Designing a nanobody against an HTH cro/C1-type domain-containing protein

Our target is an HTH cro/C1-type domain-containing protein, with this sequence: MFVKPNAFMLLREERLKQRLTQRELAKKMGFNSPQRLANIEYGHGNLTLENALIAAKALNVSSSLFISDKVKQYV

Our starting nanobody, numbered sequentially along its chain, is: QVQLVESGGGLVQAGGSLRLSCTASGRTSSLKYMAWFRQAPGKERDRVSAIYTKRNGGWYHDSVKGRFTISRDNAKNTVYLQMNSLKPEDTAVYYCAATSSDDWLSESAYDYWGQGTQVTVSS

The predicted pose of the binder on its target:
Amino acid sequence: MFVKPNAFMLLREERLKQRLTQRELAKKMGFNSPQRLANIEYGHGNLTLENALIAAKALNVSSSLFISDKVKQYV
Amino acid sequence: QVQLVESGGGLVQAGGSLRLSCTASGRTSSLKYMAWFRQAPGKERDRVSAIYTKRNGGWYHDSVKGRFTISRDNAKNTVYLQMNSLKPEDTAVYYCAATSSDDWLSESAYDYWGQGTQVTVSS
Repeated sequence: MFVKPNAFMLLREERLKQRLTQRELAKKMGFNSPQRLANIEYGHGNLTLENALIAAKALNVSSSLFISDKVKQYV
Repeated sequence: QVQLVESGGGLVQAGGSLRLSCTASGRTSSLKYMAWFRQAPGKERDRVSAIYTKRNGGWYHDSVKGRFTISRDNAKNTVYLQMNSLKPEDTAVYYCAATSSDDWLSESAYDYWGQGTQVTVSS
């Protein structure tokens, strides 16, 4: 499992679709500063797997939006 | 100060493939995003795909996911749109666009536009 290379673009699109400011989403993600989220959304910072999961929870969307699932579900 | 030239359009049968090219010249180092838009007759122009110039992977409109692939050759300052499994509803004029802003979503954020290339998909 890994974060999609374009996840930062998908994150920005979903935030704007939900009408959240960067400040509002950063707060929901537990960031101290909206600039940290802005750097991620602009492709300047890395969207780590941990932060991708936090973003999915904050946006109430499936983590599969941001994470590539090449690993089959264990049966 | 940036010129964009598209090529690769044409007539193709449904199920076929085309590859569009967009070559950028001029002050290209400031560009952050490049995108393909399309406009069918009587329709509004829609963003089809977009790519960040400094990273792999692109964004795709839902109607083209799995069929179209955007890519960039940095050495040639060229962006490609590989269009597979083409459908008649893909018929449109395709425009290459570029922006130096962080706003890749809004059509109005794109300062530079090519002249467009016609893609016609017959059944």

Every structure and every change in binding here is a prediction, not a measurement.

We begin with W104->F in the binder's CDR3, where the tryptophan rests against M9 on a target helix. If we introduce this mutation, what we see is looser predicted binding. The model can no longer place the binder with confidence. Perhaps the smaller ring covers the methionine less well in this setting. We keep the starting design.

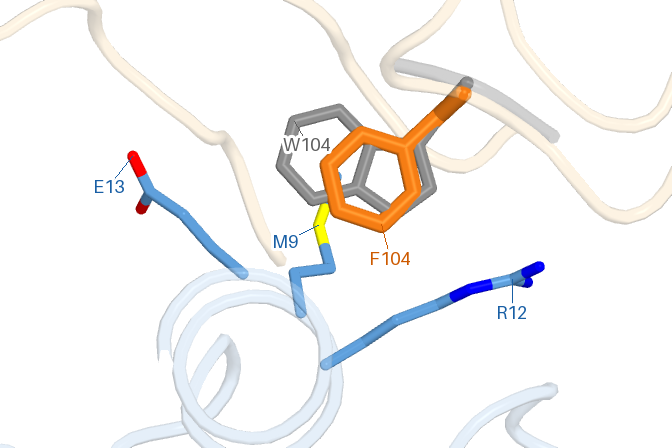
W104->F beside target M9, R12 and E13, with the old side chain in gray, the new one in orange and target residues in blue. Throughout, dashed lines are the polar contacts of just the one model drawn; the text goes by what most predictions agree on, which may be fewer bonds.

Next is G57->A in CDR2, where the glycine only grazes N6 in a target loop. Due to this mutation, the modelled interaction is reinforced. The alanine touches both N6 and F8 of the target, although the binder's D102 loses a backbone hydrogen bond to target R12. The added methyl group probably fills a small gap. This becomes the best design so far.

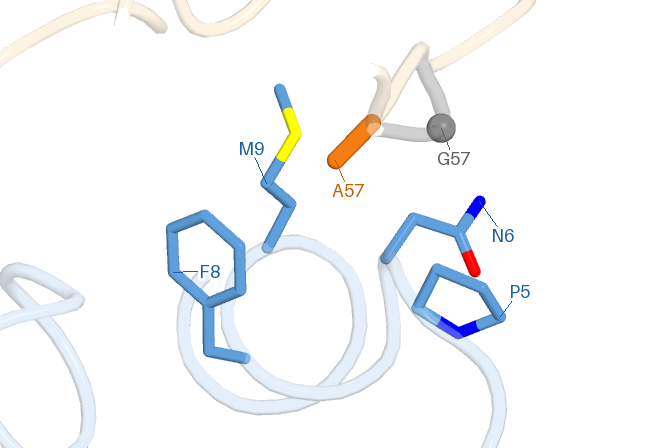
G57->A with target P5, N6, F8 and M9.

Staying in CDR2, we take Y52->W, where the tyrosine lies against target F8. If it is introduced into the binder, binding is predicted to weaken. The tryptophan still meets F8 and also reaches target G43, so the contacts alone don't explain the loss. The double ring may be an awkward fit. We keep the tyrosine.

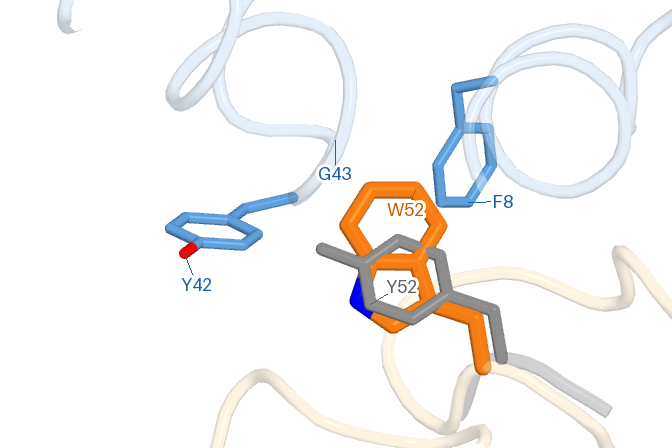
Y52->W with target F8, Y42 and G43.

Now consider G58->T + W104->F. The CDR2 glycine hydrogen-bonds through its backbone to target N6, and the tryptophan sits on target M9. This variant's predicted engagement with the target intensifies. T58 keeps the backbone bond, and F104 touches both M9 and R12, while the binder's L105 lets go of target R12 and L16.

Remember that W104->F fared worse on its own, before A57 was present. Threonine is less flexible than glycine, so a steadier CDR2 may help the smaller ring settle, but we can't divide the credit. Both mutations join the best design so far.

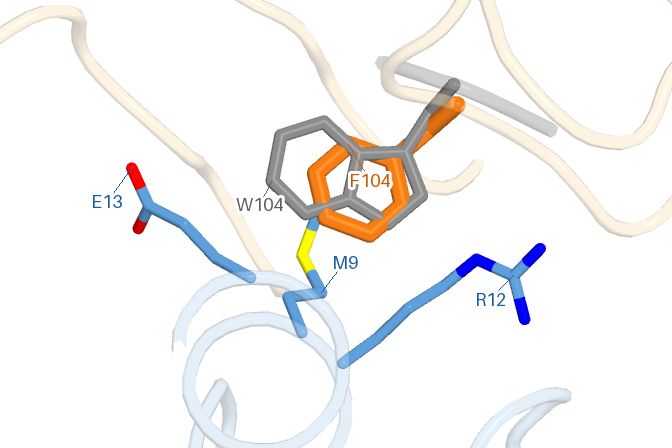
W104->F with target M9, R12 and E13.

The next variant is K32->S + D102->V + L105->R. The CDR1 lysine brushes target H44, while in CDR3 the aspartate touches target Y42 and the leucine touches target E13. Against the best design so far, the computed outcome is strongly negative for binding. No reliable binding pose emerges. An arginine near E13 might look attractive, but it could also be repelled by the neighboring R12. With three mutations at once the cause stays open, and we keep none.

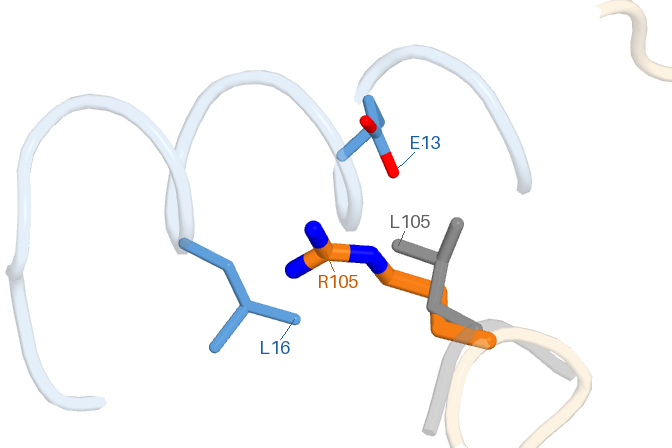
L105->R with target E13 and L16.

We turn to D102->S + F104->L, replacing the aspartate beside target Y42 and the ring that covers target M9 and R12. If we introduce the pair, we see much looser predicted binding. The binder's placement becomes uncertain. Leucine is hydrophobic but lacks the flat face that an aromatic ring offers to methionine and arginine. That may matter, though the serine could contribute too. We drop the pair.

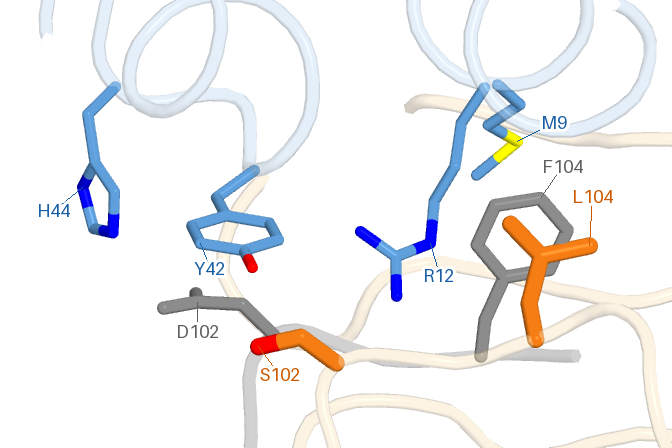
D102->S + F104->L with target M9, R12, Y42 and H44.

In W59->R + F104->V, two aromatic residues change. W59 in CDR2 lies against target M9 and E13 and hydrogen-bonds to E13, while F104 contacts M9 and R12. Due to these mutations, the modelled interaction is severely undermined. We get no trustworthy pose. Arginine could in principle pair with E13, but removing both rings probably strips away much of the cover around M9. Both rings stay.

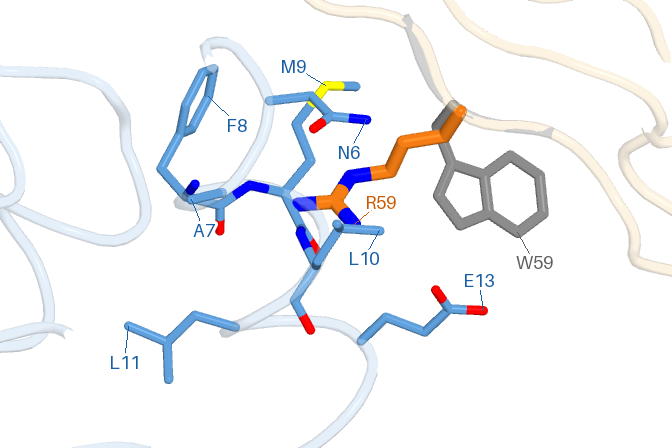
W59->R, laid onto the earlier design's pose, with target N6, F8, M9, L10 and E13.

Back in CDR2, we have R55->P + A57->G. The arginine hydrogen-bonds to the backbone of target G43, and the alanine touches target N6 and F8. If these go into the binder, binding is predicted to weaken sharply. The model finds no convincing arrangement for the complex. Proline cannot donate that hydrogen bond and may bend the loop, while glycine gives up the methyl group that helped earlier. We retain R55 and A57.

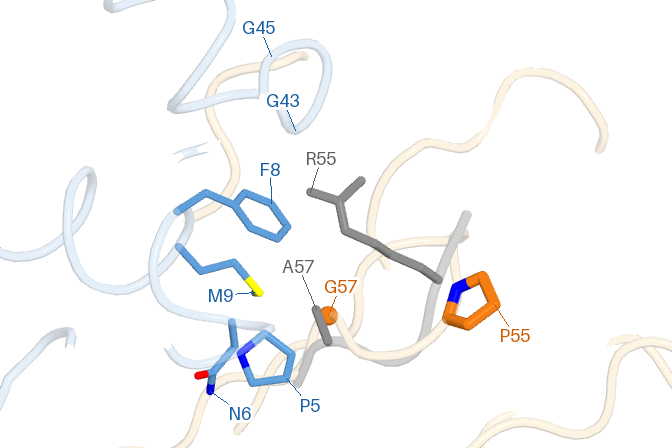
R55->P + A57->G with target P5, N6, F8, M9 and G43.

Over in CDR1 is Y33->W, where the tyrosine also leans on target M9. The variant's predicted engagement with the target fades dramatically. No dependable pose remains, and this time a single mutation is responsible. The space beside M9 may be too tight for the larger ring, or the tyrosine's hydroxyl may matter. Y33 stays.

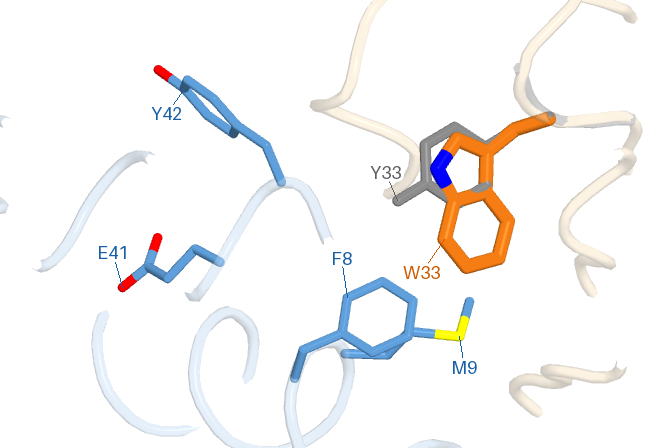
Y33->W, laid onto the earlier design's pose, with target F8, M9, E41 and Y42.

Now we take T58->V, at the residue whose backbone bonds to target N6. Compared with the best design so far, the computed outcome is essentially flat for binding. Valine keeps that bond, and a salt bridge appears between binder D62 and target K17 without a clear benefit. The two side chains have similar branched shapes, so the threonine's hydroxyl seems dispensable. With nothing clearly gained, we stay with T58.

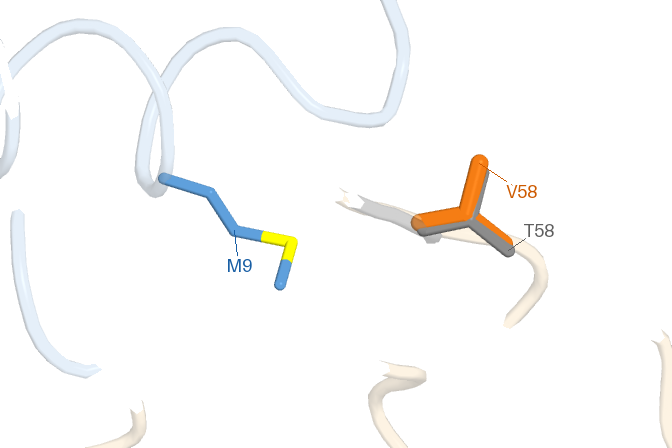
T58->V with target M9.

Returning to CDR3, we have D102->N + F104->K. The aspartate meets target Y42, and the phenylalanine spans target M9 and R12. Introduce these, and what we see is far looser predicted binding. The model cannot settle on a pose. Lysine would replace the ring with a positive charge close to R12, a plausible problem, although the loss of charge at 102 is not tested separately. Neither mutation is kept.

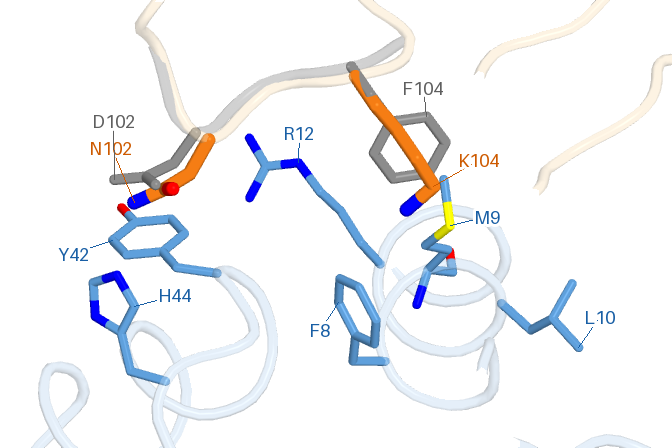
D102->N + F104->K, laid onto the earlier design's pose, with target F8, M9, R12, Y42 and H44.

Next comes R55->Q + D102->K, changing the arginine bonded to the target's G43 backbone and the aspartate against its Y42. Due to this pair, the predicted interaction is greatly undermined. Here we do have a pose to inspect. K102 still touches Y42, but Q55 loses the G43 bond and only skims target P5 and F8. Glutamine may be too short to do the arginine's job, and the charge reversal at 102 may add to the cost. We set the pair aside.

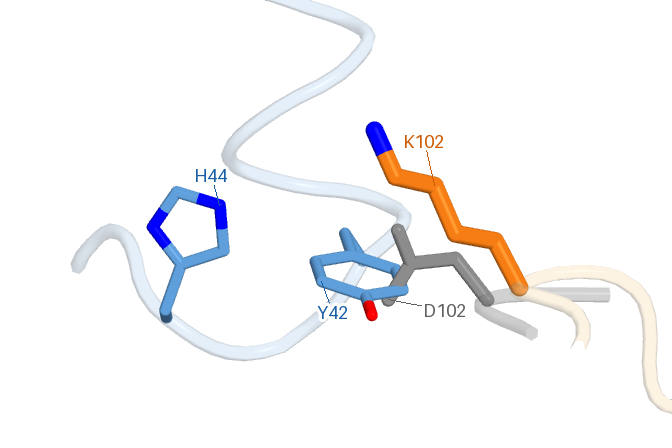
D102->K with target Y42 and H44.

Consider Y33->R + T58->V, where the tyrosine contacts target M9 and the threonine's backbone bonds to target N6. If both enter the binder, binding is expected to weaken greatly. The binder has no well-defined position on the target. Since T58->V alone made little difference, the arginine is the likely cause. A flexible, charged side chain is probably a poor substitute for a ring against methionine. The best design so far is unchanged.

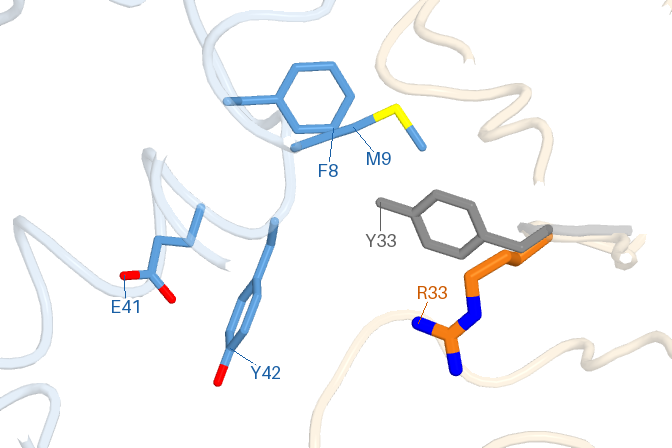
Y33->R, laid onto the earlier design's pose, with target F8, M9, E41 and Y42.

We revisit CDR2 with Y52->F + T53->L. The tyrosine rests on target F8, and the threonine has no lasting contact with the target. This variant's modelled engagement intensifies. F52 touches F8 and G43, while L53 makes no consistent contact. Tryptophan reached those same two residues and fared worse, so reaching G43 cannot be the whole explanation. A compact ring without a hydroxyl may fit better, or the leucine may help shape the loop. We carry both forward.

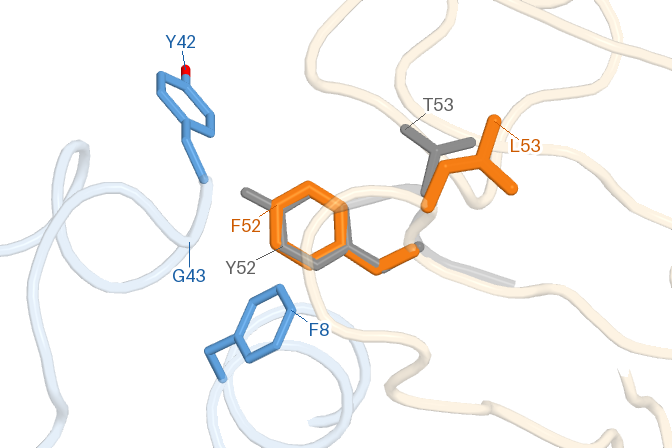
Y52->F + T53->L with target F8, Y42 and G43.

Then we have K54->P + D102->G + D111->Q. The aspartate at 102 lies against target Y42, while neither K54 in CDR2 nor D111 in CDR3 touches the target consistently. Against the best design so far, the computed outcome is positive for binding. P54 and Q111 likewise make no stable contact, and G102 only grazes Y42. But the binder's D103 now lies against target R12 and forms a salt bridge with it.

Glycine may free the loop to bring D103 into place, though the other two mutations could also contribute. The earlier replacements at 102 all came with other mutations, so their losses never showed that the aspartate was essential. All three mutations are carried forward.

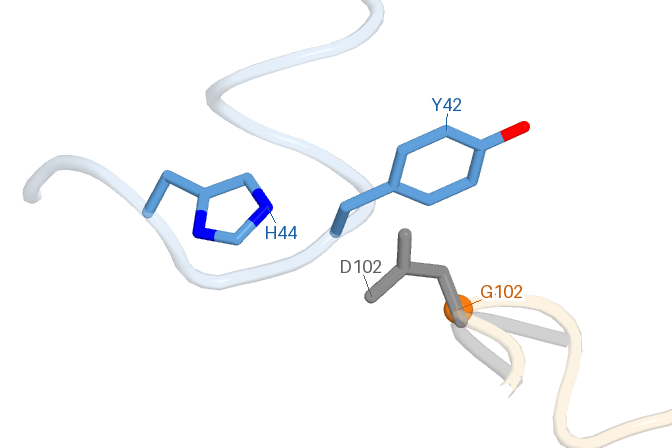
D102->G with target Y42 and H44.

Now take Y33->R + D103->T. The tyrosine sits against target M9, and the aspartate makes that salt bridge with target R12. If we introduce them, we see much looser predicted binding. The model offers no credible pose. Threonine cannot form the salt bridge, but Y33->R already appeared in another large loss, so we can't tell how much position 103 adds. We keep both existing residues.

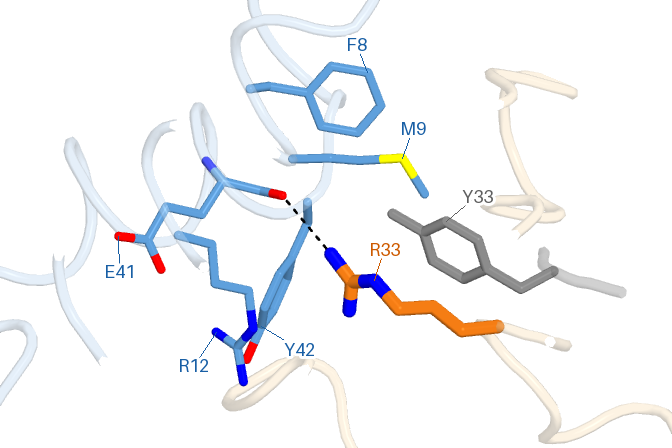
Y33->R with target F8, M9, R12, E41 and Y42.

The best design overall therefore carries Y52->F + T53->L + K54->P + G57->A + G58->T + D102->G + W104->F + D111->Q. It is predicted to bind far better than the starting nanobody, and its interface is modelled with confidence.

Its sequence is: QVQLVESGGGLVQAGGSLRLSCTASGRTSSLKYMAWFRQAPGKERDRVSAIFLPRNATWYHDSVKGRFTISRDNAKNTVYLQMNSLKPEDTAVYYCAATSSGDFLSESAYQYWGQGTQVTVSS

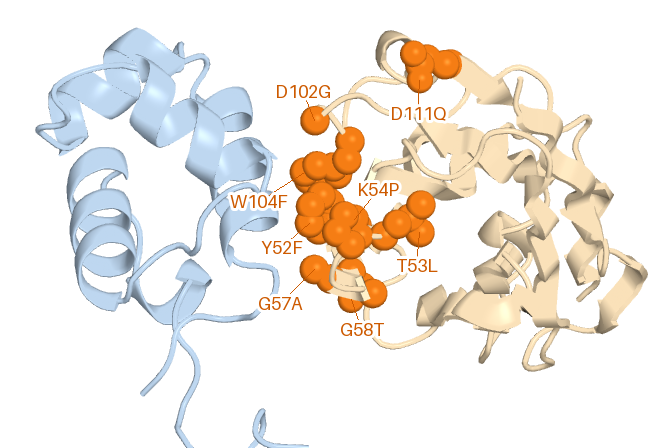
The whole final complex, with the target in pale blue, the binder in pale orange and the side chains that differ from the start as orange spheres.

So what does this target want from a binder? The predictions favor aromatic rings around its M9, supplied by binder Y33, W59 and F104. Along the same helix, they favor an acidic residue at binder 103 to pair with target R12, with W59 hydrogen-bonding to target E13 and L105 resting against it. Around target N6, F8 and G43, they favor a compact ring at binder 52, an arginine at 55 to reach the G43 backbone, and an alanine at 57. Position 58 bonds to N6 through its backbone, and threonine and valine serve about equally.

The predictions argue against tryptophan at binder 33 or 52, and against arginine at 33. Variants that lost the ring at 59 or 104, or the arginine at 55, also fared much worse, though always alongside another mutation. Overall, they favor preserving the rings around M9 and making small adjustments in the surrounding loops, each judged in the company of the mutations already there.